# A minibinder for a phasin domain

The binder covered a helical surface of a phasin domain-containing protein from Nitrobacteraceae, where aromatic and aliphatic side chains lay among charged ones. Every structure and binding verdict here came from computation, not from experiment.

Target sequence: MTEANQRISNFMLGVQKLMLEEFVFLGSEFLDRTQTEMNLFSEFVSKMAGAHSVKGISTMYEECREHQLEFIRRDCDRILKNSEHVIDAASDLFKSHPLN

Starting binder, 91 residues: SKLEVYKIVLKLYKKQLEELEEALPKNIIALFSIIKELEEISEEEKEEKEEAEEKAKKTLLDVLVDAVSIFRVKQPIKYLEKLVEKEEEKQ

Folding the sequences together gives this model.
């Protein structure tokens, strides 16, 4: 009983550590991506201000939108894959410290 | 003029935000519907279960993309609102 409680406690601490590390990593990646996107957006706005037609503006906007959506989809796919990694790592911790 | 360009682009982003705010709850509802479907599929119906799980993963991705897109679209909107304000002060 006491050994089983110790194993449960260690497992929960391990899961908490993995979740915190993943949260810090994802938060850091999110901030870096946001800065990159705002830099790219500022450049596109400068090019849009030089456009001579509404069609030119619409074309530039659609290109920017497509790039932003592609980055967002890649970031979201990475988030889902990292979540699977955390679940797999937690499973491995549980297998290494089975409850008896 | 710069002001007209900024206003046109701002309108385009605001429309995108409205579309995203409409899409997010619809995709969440679709996800819950698939989760309920999964609860009703027996373990013996392996092929049907795998199809529903793949559909759930795709829908979950759509939900996450909608949520992140809402956050990301608000930043260009704020930036453009500042640019519009600055240009109107020059006039």
């Amino acid at each position: 009983m006491t050994e089983a409680n110790q194993r449960i406690s260690n497992f929960m601490l391990g899961v908490q550590k993995l979740m915190l590390e993943e949260f810090v990593f994802l938060g850091s990646e999110f901030l870096d991506r946001t800065q990159t996107e705002m830099n790219l957006f500022s450049e596109f706005v400068s090019k849009m201000a030089g456009a001579h037609s509404v069609k030119g503006i619409s074309t530039m906007y659609e290109e920017c939108r497509e790039h932003q959506l592609e980055f967002i989809r890649r970031d979201c796919d990475r988030i889902l894959k990292n979540s699977e990694h955390v679940i797999d790592a937690a499973s491995d911790l549980f297998k290494s410290h089975p409850l008896n | 003029s710069k002001l007209e360009v900024y206003k046109i682009v701002l309108k385009l982003y605001k429309k995108q935000l409205e579309e995203l705010e409409e899409a997010l709850p619809k995709n969440i509802i679709a996800l819950f519907s698939i989760i309920k479907e999964l609860e009703e599929i027996s373990e013996e119906e392996k092929e049907e279960k795998e199809e529903a799980e793949e559909k759930a993963k795709k829908t979950l991705l759509d939900v996450l993309v909608d949520a992140v897109s809402i956050f990301r679209v608000k930043q260009p909107i704020k930036y453009l609102e500042k640019l519009v304000e600055k240009e109107e002060e020059k006039q």

Binder helix 1 lay along target V45 to R65, while helix 2 reached target F30 to F41 and I72 to L80. Each candidate carried changes to the best binder so far, called the parent.

## Y13M + L61I + V68M

Binder Y13 packed against target F41 and Y61, binder L61 against target C76 and L80, and binder V68 against target I72 and C76. Together, the changes were predicted to impair binding severely. No reliable pose emerged, so although all three kept a hydrophobic character, their new shapes may have fitted poorly.

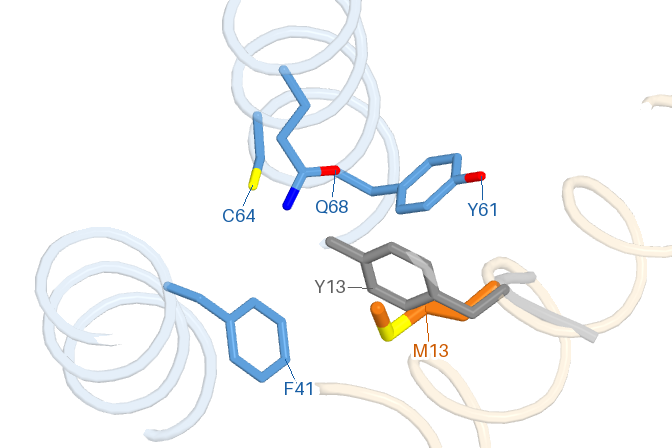
Y13M laid onto the parent's pose near target F41 and Y61, with the old side chain gray, the new one orange and target residues blue. The close-ups each come from a single predicted structure, whose polar contacts are dashed; a bond that most other predictions lack is treated as absent in the text.

## Q16I + V65W + Q75S

Binder Q16 hydrogen-bonded to target Y61 and touched target R65. Binder V65 sat against target I72, R73 and C76, and binder Q75 grazed target T34 and M38. Introducing these changes sharply lowered the predicted affinity. The model could not place the binder with confidence. Isoleucine has no hydrogen-bonding side chain, and tryptophan may have crowded the valine's site.

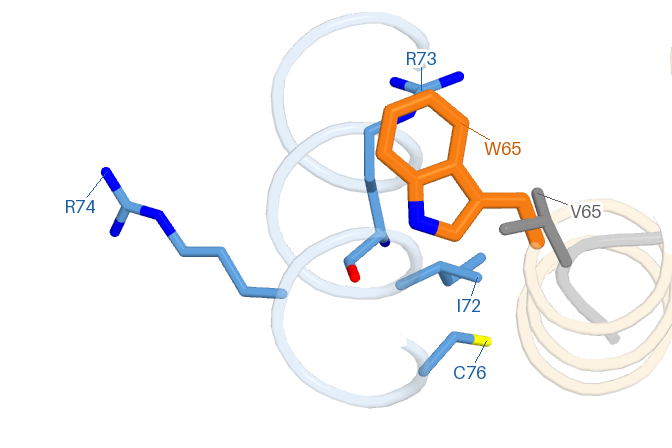
V65W laid onto the parent's pose beside target I72, R73 and C76.

## R72D + Y79F

Binder R72 lay against target F30, R33, E37 and I72, forming salt bridges with target E37 and D75. Binder Y79 touched target M38 and F41. The candidate's computed affinity trailed the parent's. Its pose was uncertain, but a short acid beside two target acids could have been repelled.

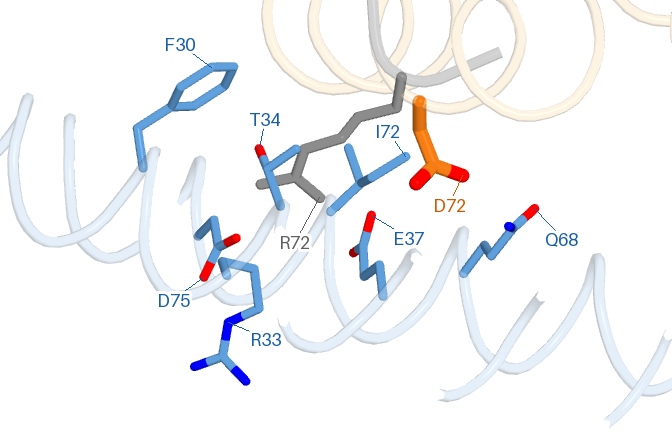
R72D laid onto the parent's pose near target F30, E37 and D75.

## S42P + L64M + Q75L

Binder S42, in a loop, had no lasting target contact. Binder L64 touched target C76 and L80, and binder Q75 brushed target T34 and M38. Compared with the parent, these changes produced roughly equivalent predicted binding, and the parent stayed. Binder M64 also reached target I79, and binder E19 paired with target R65, without evident net benefit. Binder P42 and L75 held no steady contacts.

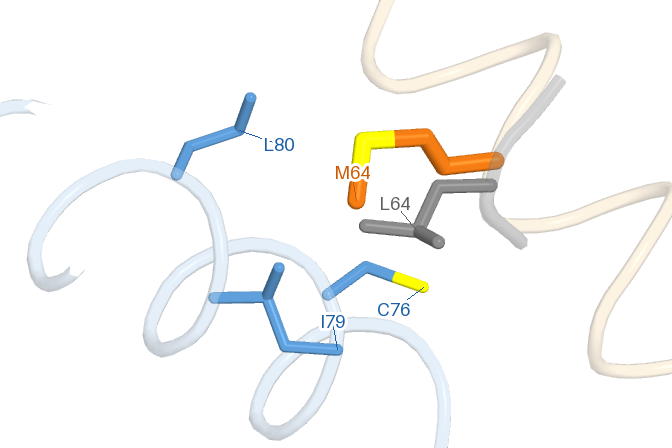
L64M among target C76, I79 and L80.

## L60P + V65P

In helix 2, binder L60 touched target L80, and binder V65 met target I72, R73 and C76. The pair was expected to impair binding badly. No dependable pose was found. Proline cannot donate a backbone hydrogen bond, so two of them likely disrupted the helix.

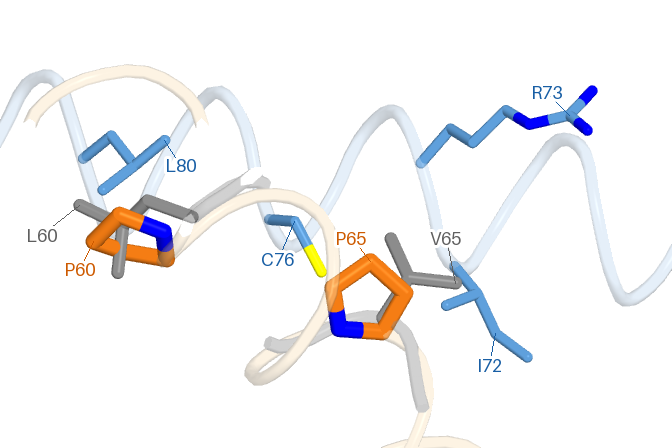
V65P and L60P near target I72, R73, C76 and L80.

## Q16K + R72G

Binder Q16 hydrogen-bonded to target Y61 beside target R65, and binder R72 bridged to target E37 and D75. Introducing both changes greatly lowered the modelled affinity. The binding mode was unresolved. Lysine may have been repelled by target R65, while glycine offered no side chain for packing and tends to loosen helices.

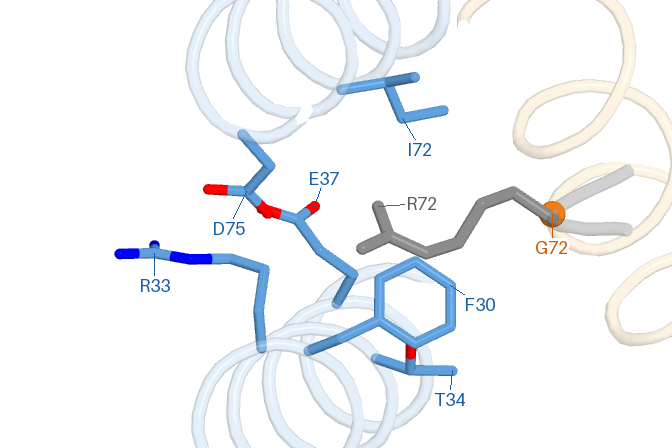
R72G near target F30, E37, I72 and D75.

## R72F + Q75L

Besides its salt bridges, binder R72 packed on target F30, R33, E37 and I72, while binder Q75 only skimmed target T34 and M38. The predicted affinity of this candidate exceeded the parent's, and it became the new parent.

Binder F72 lay against target R33, T34 and E37, and L75 had no steady contact. Binder V9 gained target F44, while binder Q16 lost its hydrogen bond. The salt bridges thus appeared dispensable when a bulky ring covered this patch, though the two changes were not separated.

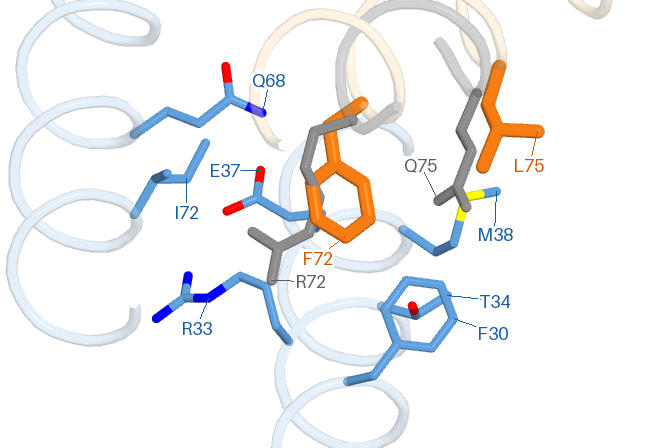
R72F and Q75L near target R33, T34, E37 and M38.

## L12W + Q16E + L64M

Binder L12 packed on target Y61, with a backbone hydrogen bond to it. Binder Q16 now made only glancing contact with target Y61 and R65, and binder L64 touched target C76 and L80. Against the parent, the trio produced tighter predicted binding and was carried forward.

Binder W12 kept the backbone bond and spread over target I57, S58 and Y61. Binder E16 hydrogen-bonded to target Y61 and formed a salt bridge with target R65, and binder M64 added target I79. Broader packing and complementary charge plausibly both helped.

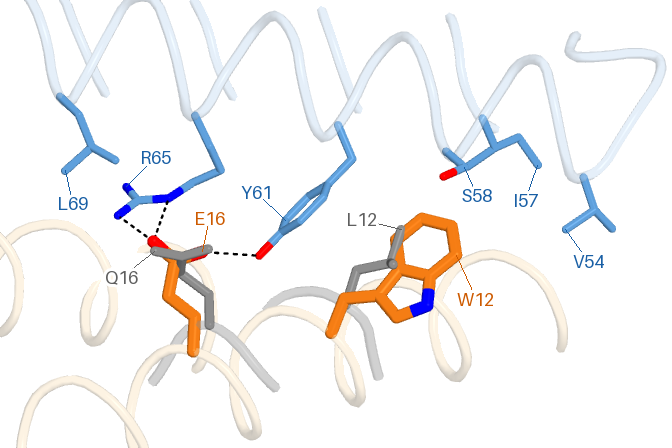
L12W and Q16E beside target I57, S58, Y61 and R65.

## E21K + S33A

Neither E21 nor S33, both in binder helix 1, touched the target consistently. Changing them was predicted to impair binding. The replacements made no steady contacts either, so the interface offered no explanation.

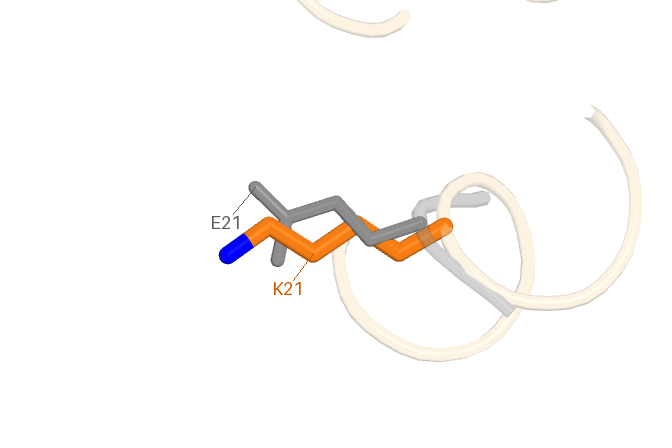
E21K, with no target residue close enough to be drawn.

## Y13F + L60I

Binder Y13 rested against target F41, Y61 and R65, and binder L60 against target L80. Introducing the pair lowered the computed affinity steeply. Both new residues kept the same partners, although binder V65 lost target I72. The missing hydroxyl or the added β-branch may have mattered, but the contacts did not account for so large a drop.

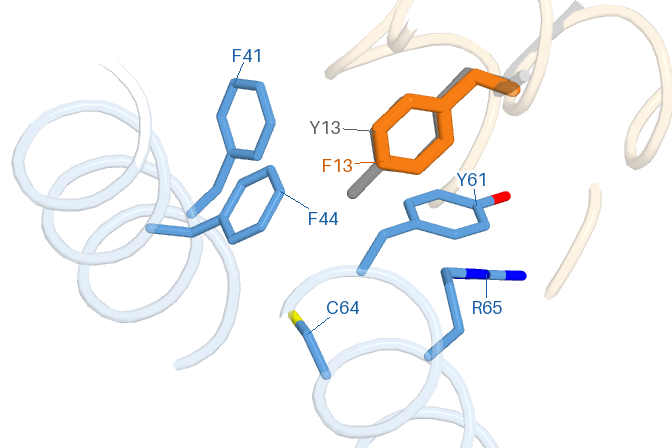
Y13F among target F41, Y61 and R65.

## Y13I + Y79F

Binder Y13 met target F41, Y61 and R65, while binder Y79 met target F41 and V45. The predicted affinity fell far short of the parent's. No trustworthy pose remained. Both tyrosines flanked target F41, and altering them together may have unsettled the packing there.

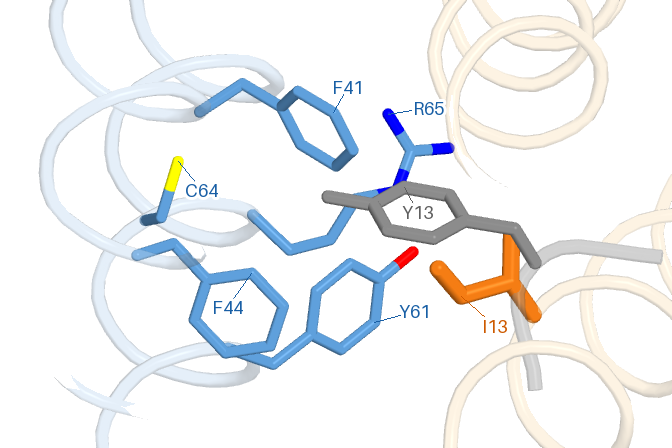
Y13I near target F41, Y61 and R65.

## Y13M + Y79E

These changes replaced the same binder tyrosines, Y13 by target F41 and Y61 and Y79 by target F41 and V45. Relative to the parent, they produced much looser modelled binding. Placement was again uncertain, and glutamate's charge likely suited those nonpolar neighbors poorly.

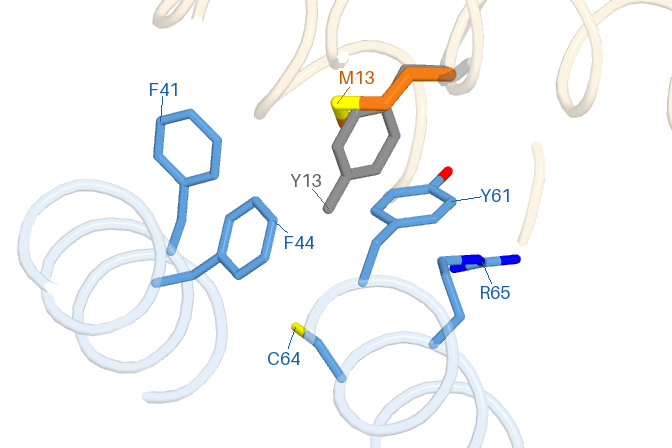
Y13M near target F41, F44 and Y61.

## W12L + V68S + V73I

Binder W12 covered target I57, S58 and Y61, binder V68 touched target I72 and C76, and binder V73 grazed target R65. The set was expected to impair binding. Binder L12 retained only target Y61, binder S68 scarcely reached the valine's partners, and binder I73 merely brushed target Y61 and R65. Reduced hydrophobic coverage was a likely cause.

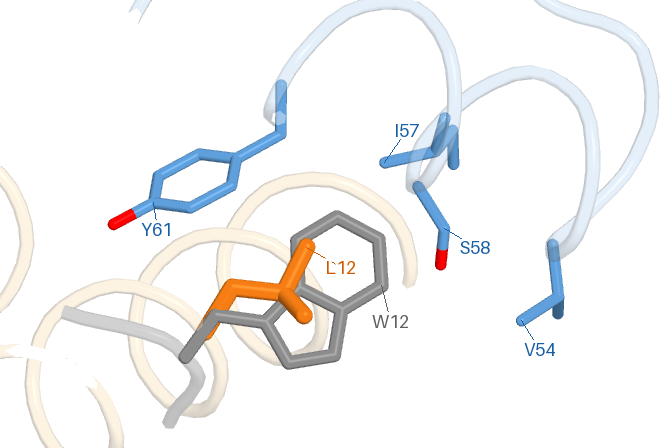
W12L beside target I57, S58 and Y61.

## Y6M + V65I

Binder Y6 packed against target V45, and binder V65 against target I72, R73 and C76. Introducing these changes strongly lowered the predicted affinity. Without a credible pose the cause stayed open, but either the lost ring or extra bulk in a snug site could have contributed.

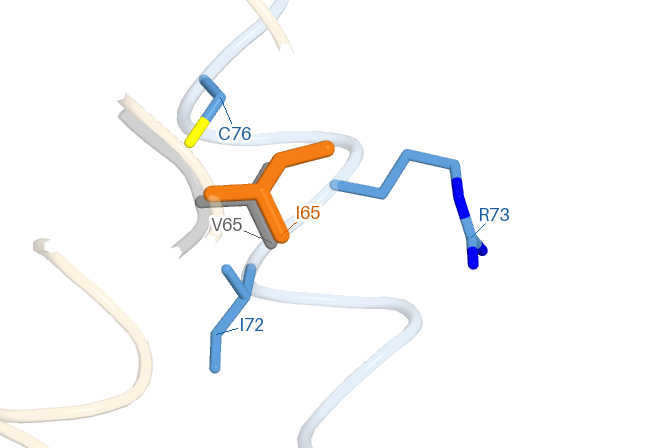
V65I against target I72, R73 and C76.

## S33A + P76K

Binder S33 had no regular target contact, and binder P76, in helix 2, touched target F41. The candidate's computed affinity exceeded the parent's, and it took over as parent.

Binder K76 packed along target M38 and F41 and hydrogen-bonded to target Q68, while A33 remained off the interface. Binder V5, Y79 and L80 gained target A49, S42 and V45, respectively, though binder D62 lost a salt bridge to target R73. Lysine's long nonpolar stem and polar tip seemed to suit the site, and either change may also have steadied its helix.

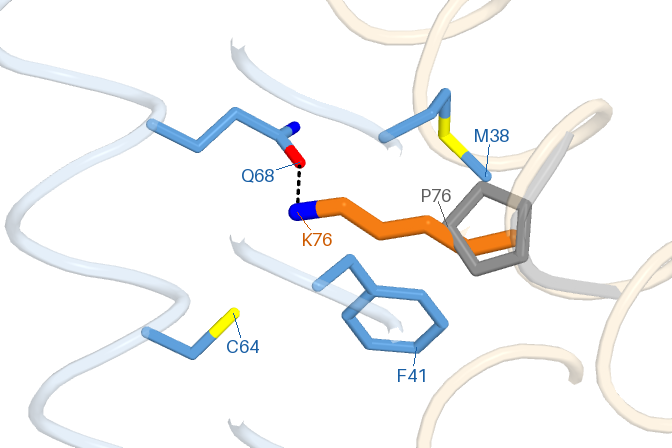
P76K among target M38, F41 and Q68.

## Y13L + E16H + Y79F

Binder Y13 touched target F41 and Y61, binder E16 paired with target R65, and binder Y79 spanned target M38, F41, S42 and V45. Compared with the parent, the changes produced looser predicted binding. Binder L13 kept both partners, binder H16 traded the salt bridge for a hydrogen bond, and binder F79 lost target V45. Those losses may have outweighed a new salt bridge from binder E19 to target R65.

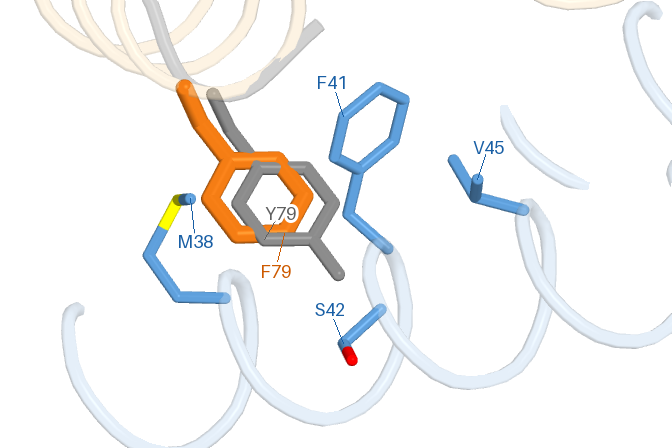
Y79F near target M38, F41, S42 and V45.

## Y13D + V68K + L80Y

Binder Y13 lay on target F41 and Y61, binder V68 on target I72, and binder L80 on target F41 and V45. The combination was predicted to impair binding heavily.

Binder D13 hydrogen-bonded to target Y61 but lost the packing. Binder K68 reached target F30, I72 and C76 and formed a salt bridge with target D75, while binder Y80 kept the leucine's partners. Binder V5, V9 and W12 each lost an interaction. The new polar bonds apparently could not repay the cost of placing charges among hydrophobic residues.

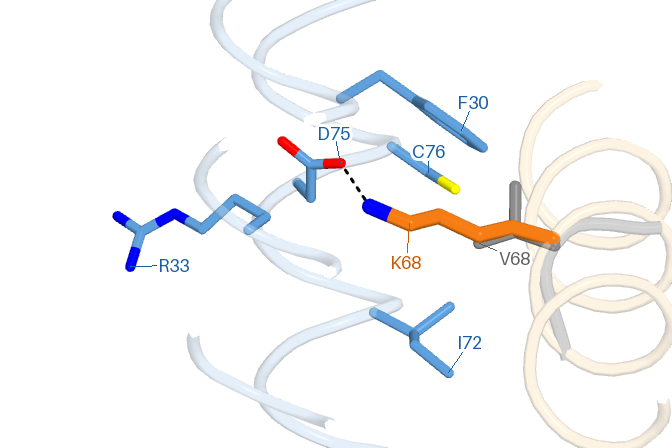
V68K near target F30, I72, D75 and C76.

## E16I + M64R + K76S

Binder E16 paired with target R65, and binder M64 packed on target C76, I79 and L80. Binder K76 touched target M38 and F41 and bonded to target Q68. Introducing the three changes drastically lowered the expected affinity. No convincing pose emerged, perhaps because two polar anchors were removed and a charge entered a hydrophobic patch.

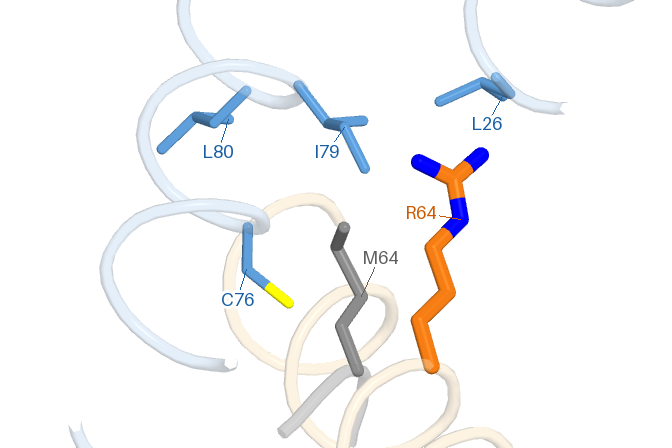
M64R near target C76, I79 and L80.

## The resulting design

The best design carried L12W + Q16E + S33A + L64M + R72F + Q75L + P76K. Its interface was confidently modelled, and its predicted binding was far better than the starting binder's.

Final sequence: SKLEVYKIVLKWYKKELEELEEALPKNIIALFAIIKELEEISEEEKEEKEEAEEKAKKTLLDVMVDAVSIFFVKLKIKYLEKLVEKEEEKQ

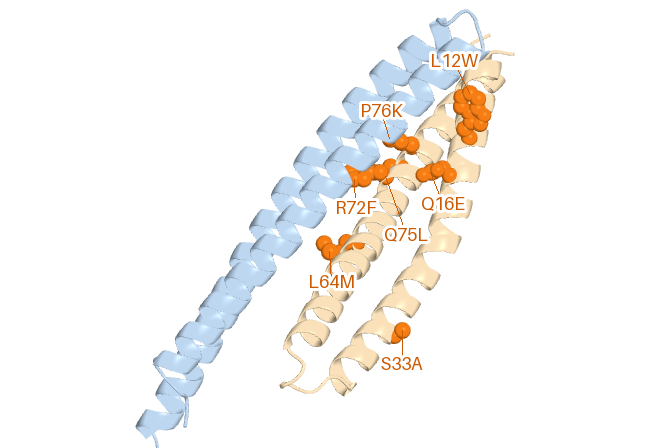
The final complex, with the target pale blue, the binder pale orange and side chains that differ from the start as orange spheres.

## What the target wanted

Changes always came in groups, so single-position preferences remained inferences. On binder helix 1, the predictions favored a broad aromatic at 12 over target I57, S58 and Y61, and an acid at 16 facing target R65. Tyrosine at 13, against target F41 and Y61, was worth keeping: every candidate that replaced it fared worse.

On binder helix 2, they favored hydrophobic residues at 60, 61, 64, 65 and 68 along target I72 to L80, with valine retained at 65 and 68. They also favored phenylalanine at 72 by target F30, T34 and E37, lysine at 76 reaching target Q68, and tyrosine at 79 over target M38 to V45.

The predictions argued against prolines at binder 60 and 65, very short side chains at 72, and charges at the hydrophobic contacts made by 13, 64, 68 and 79.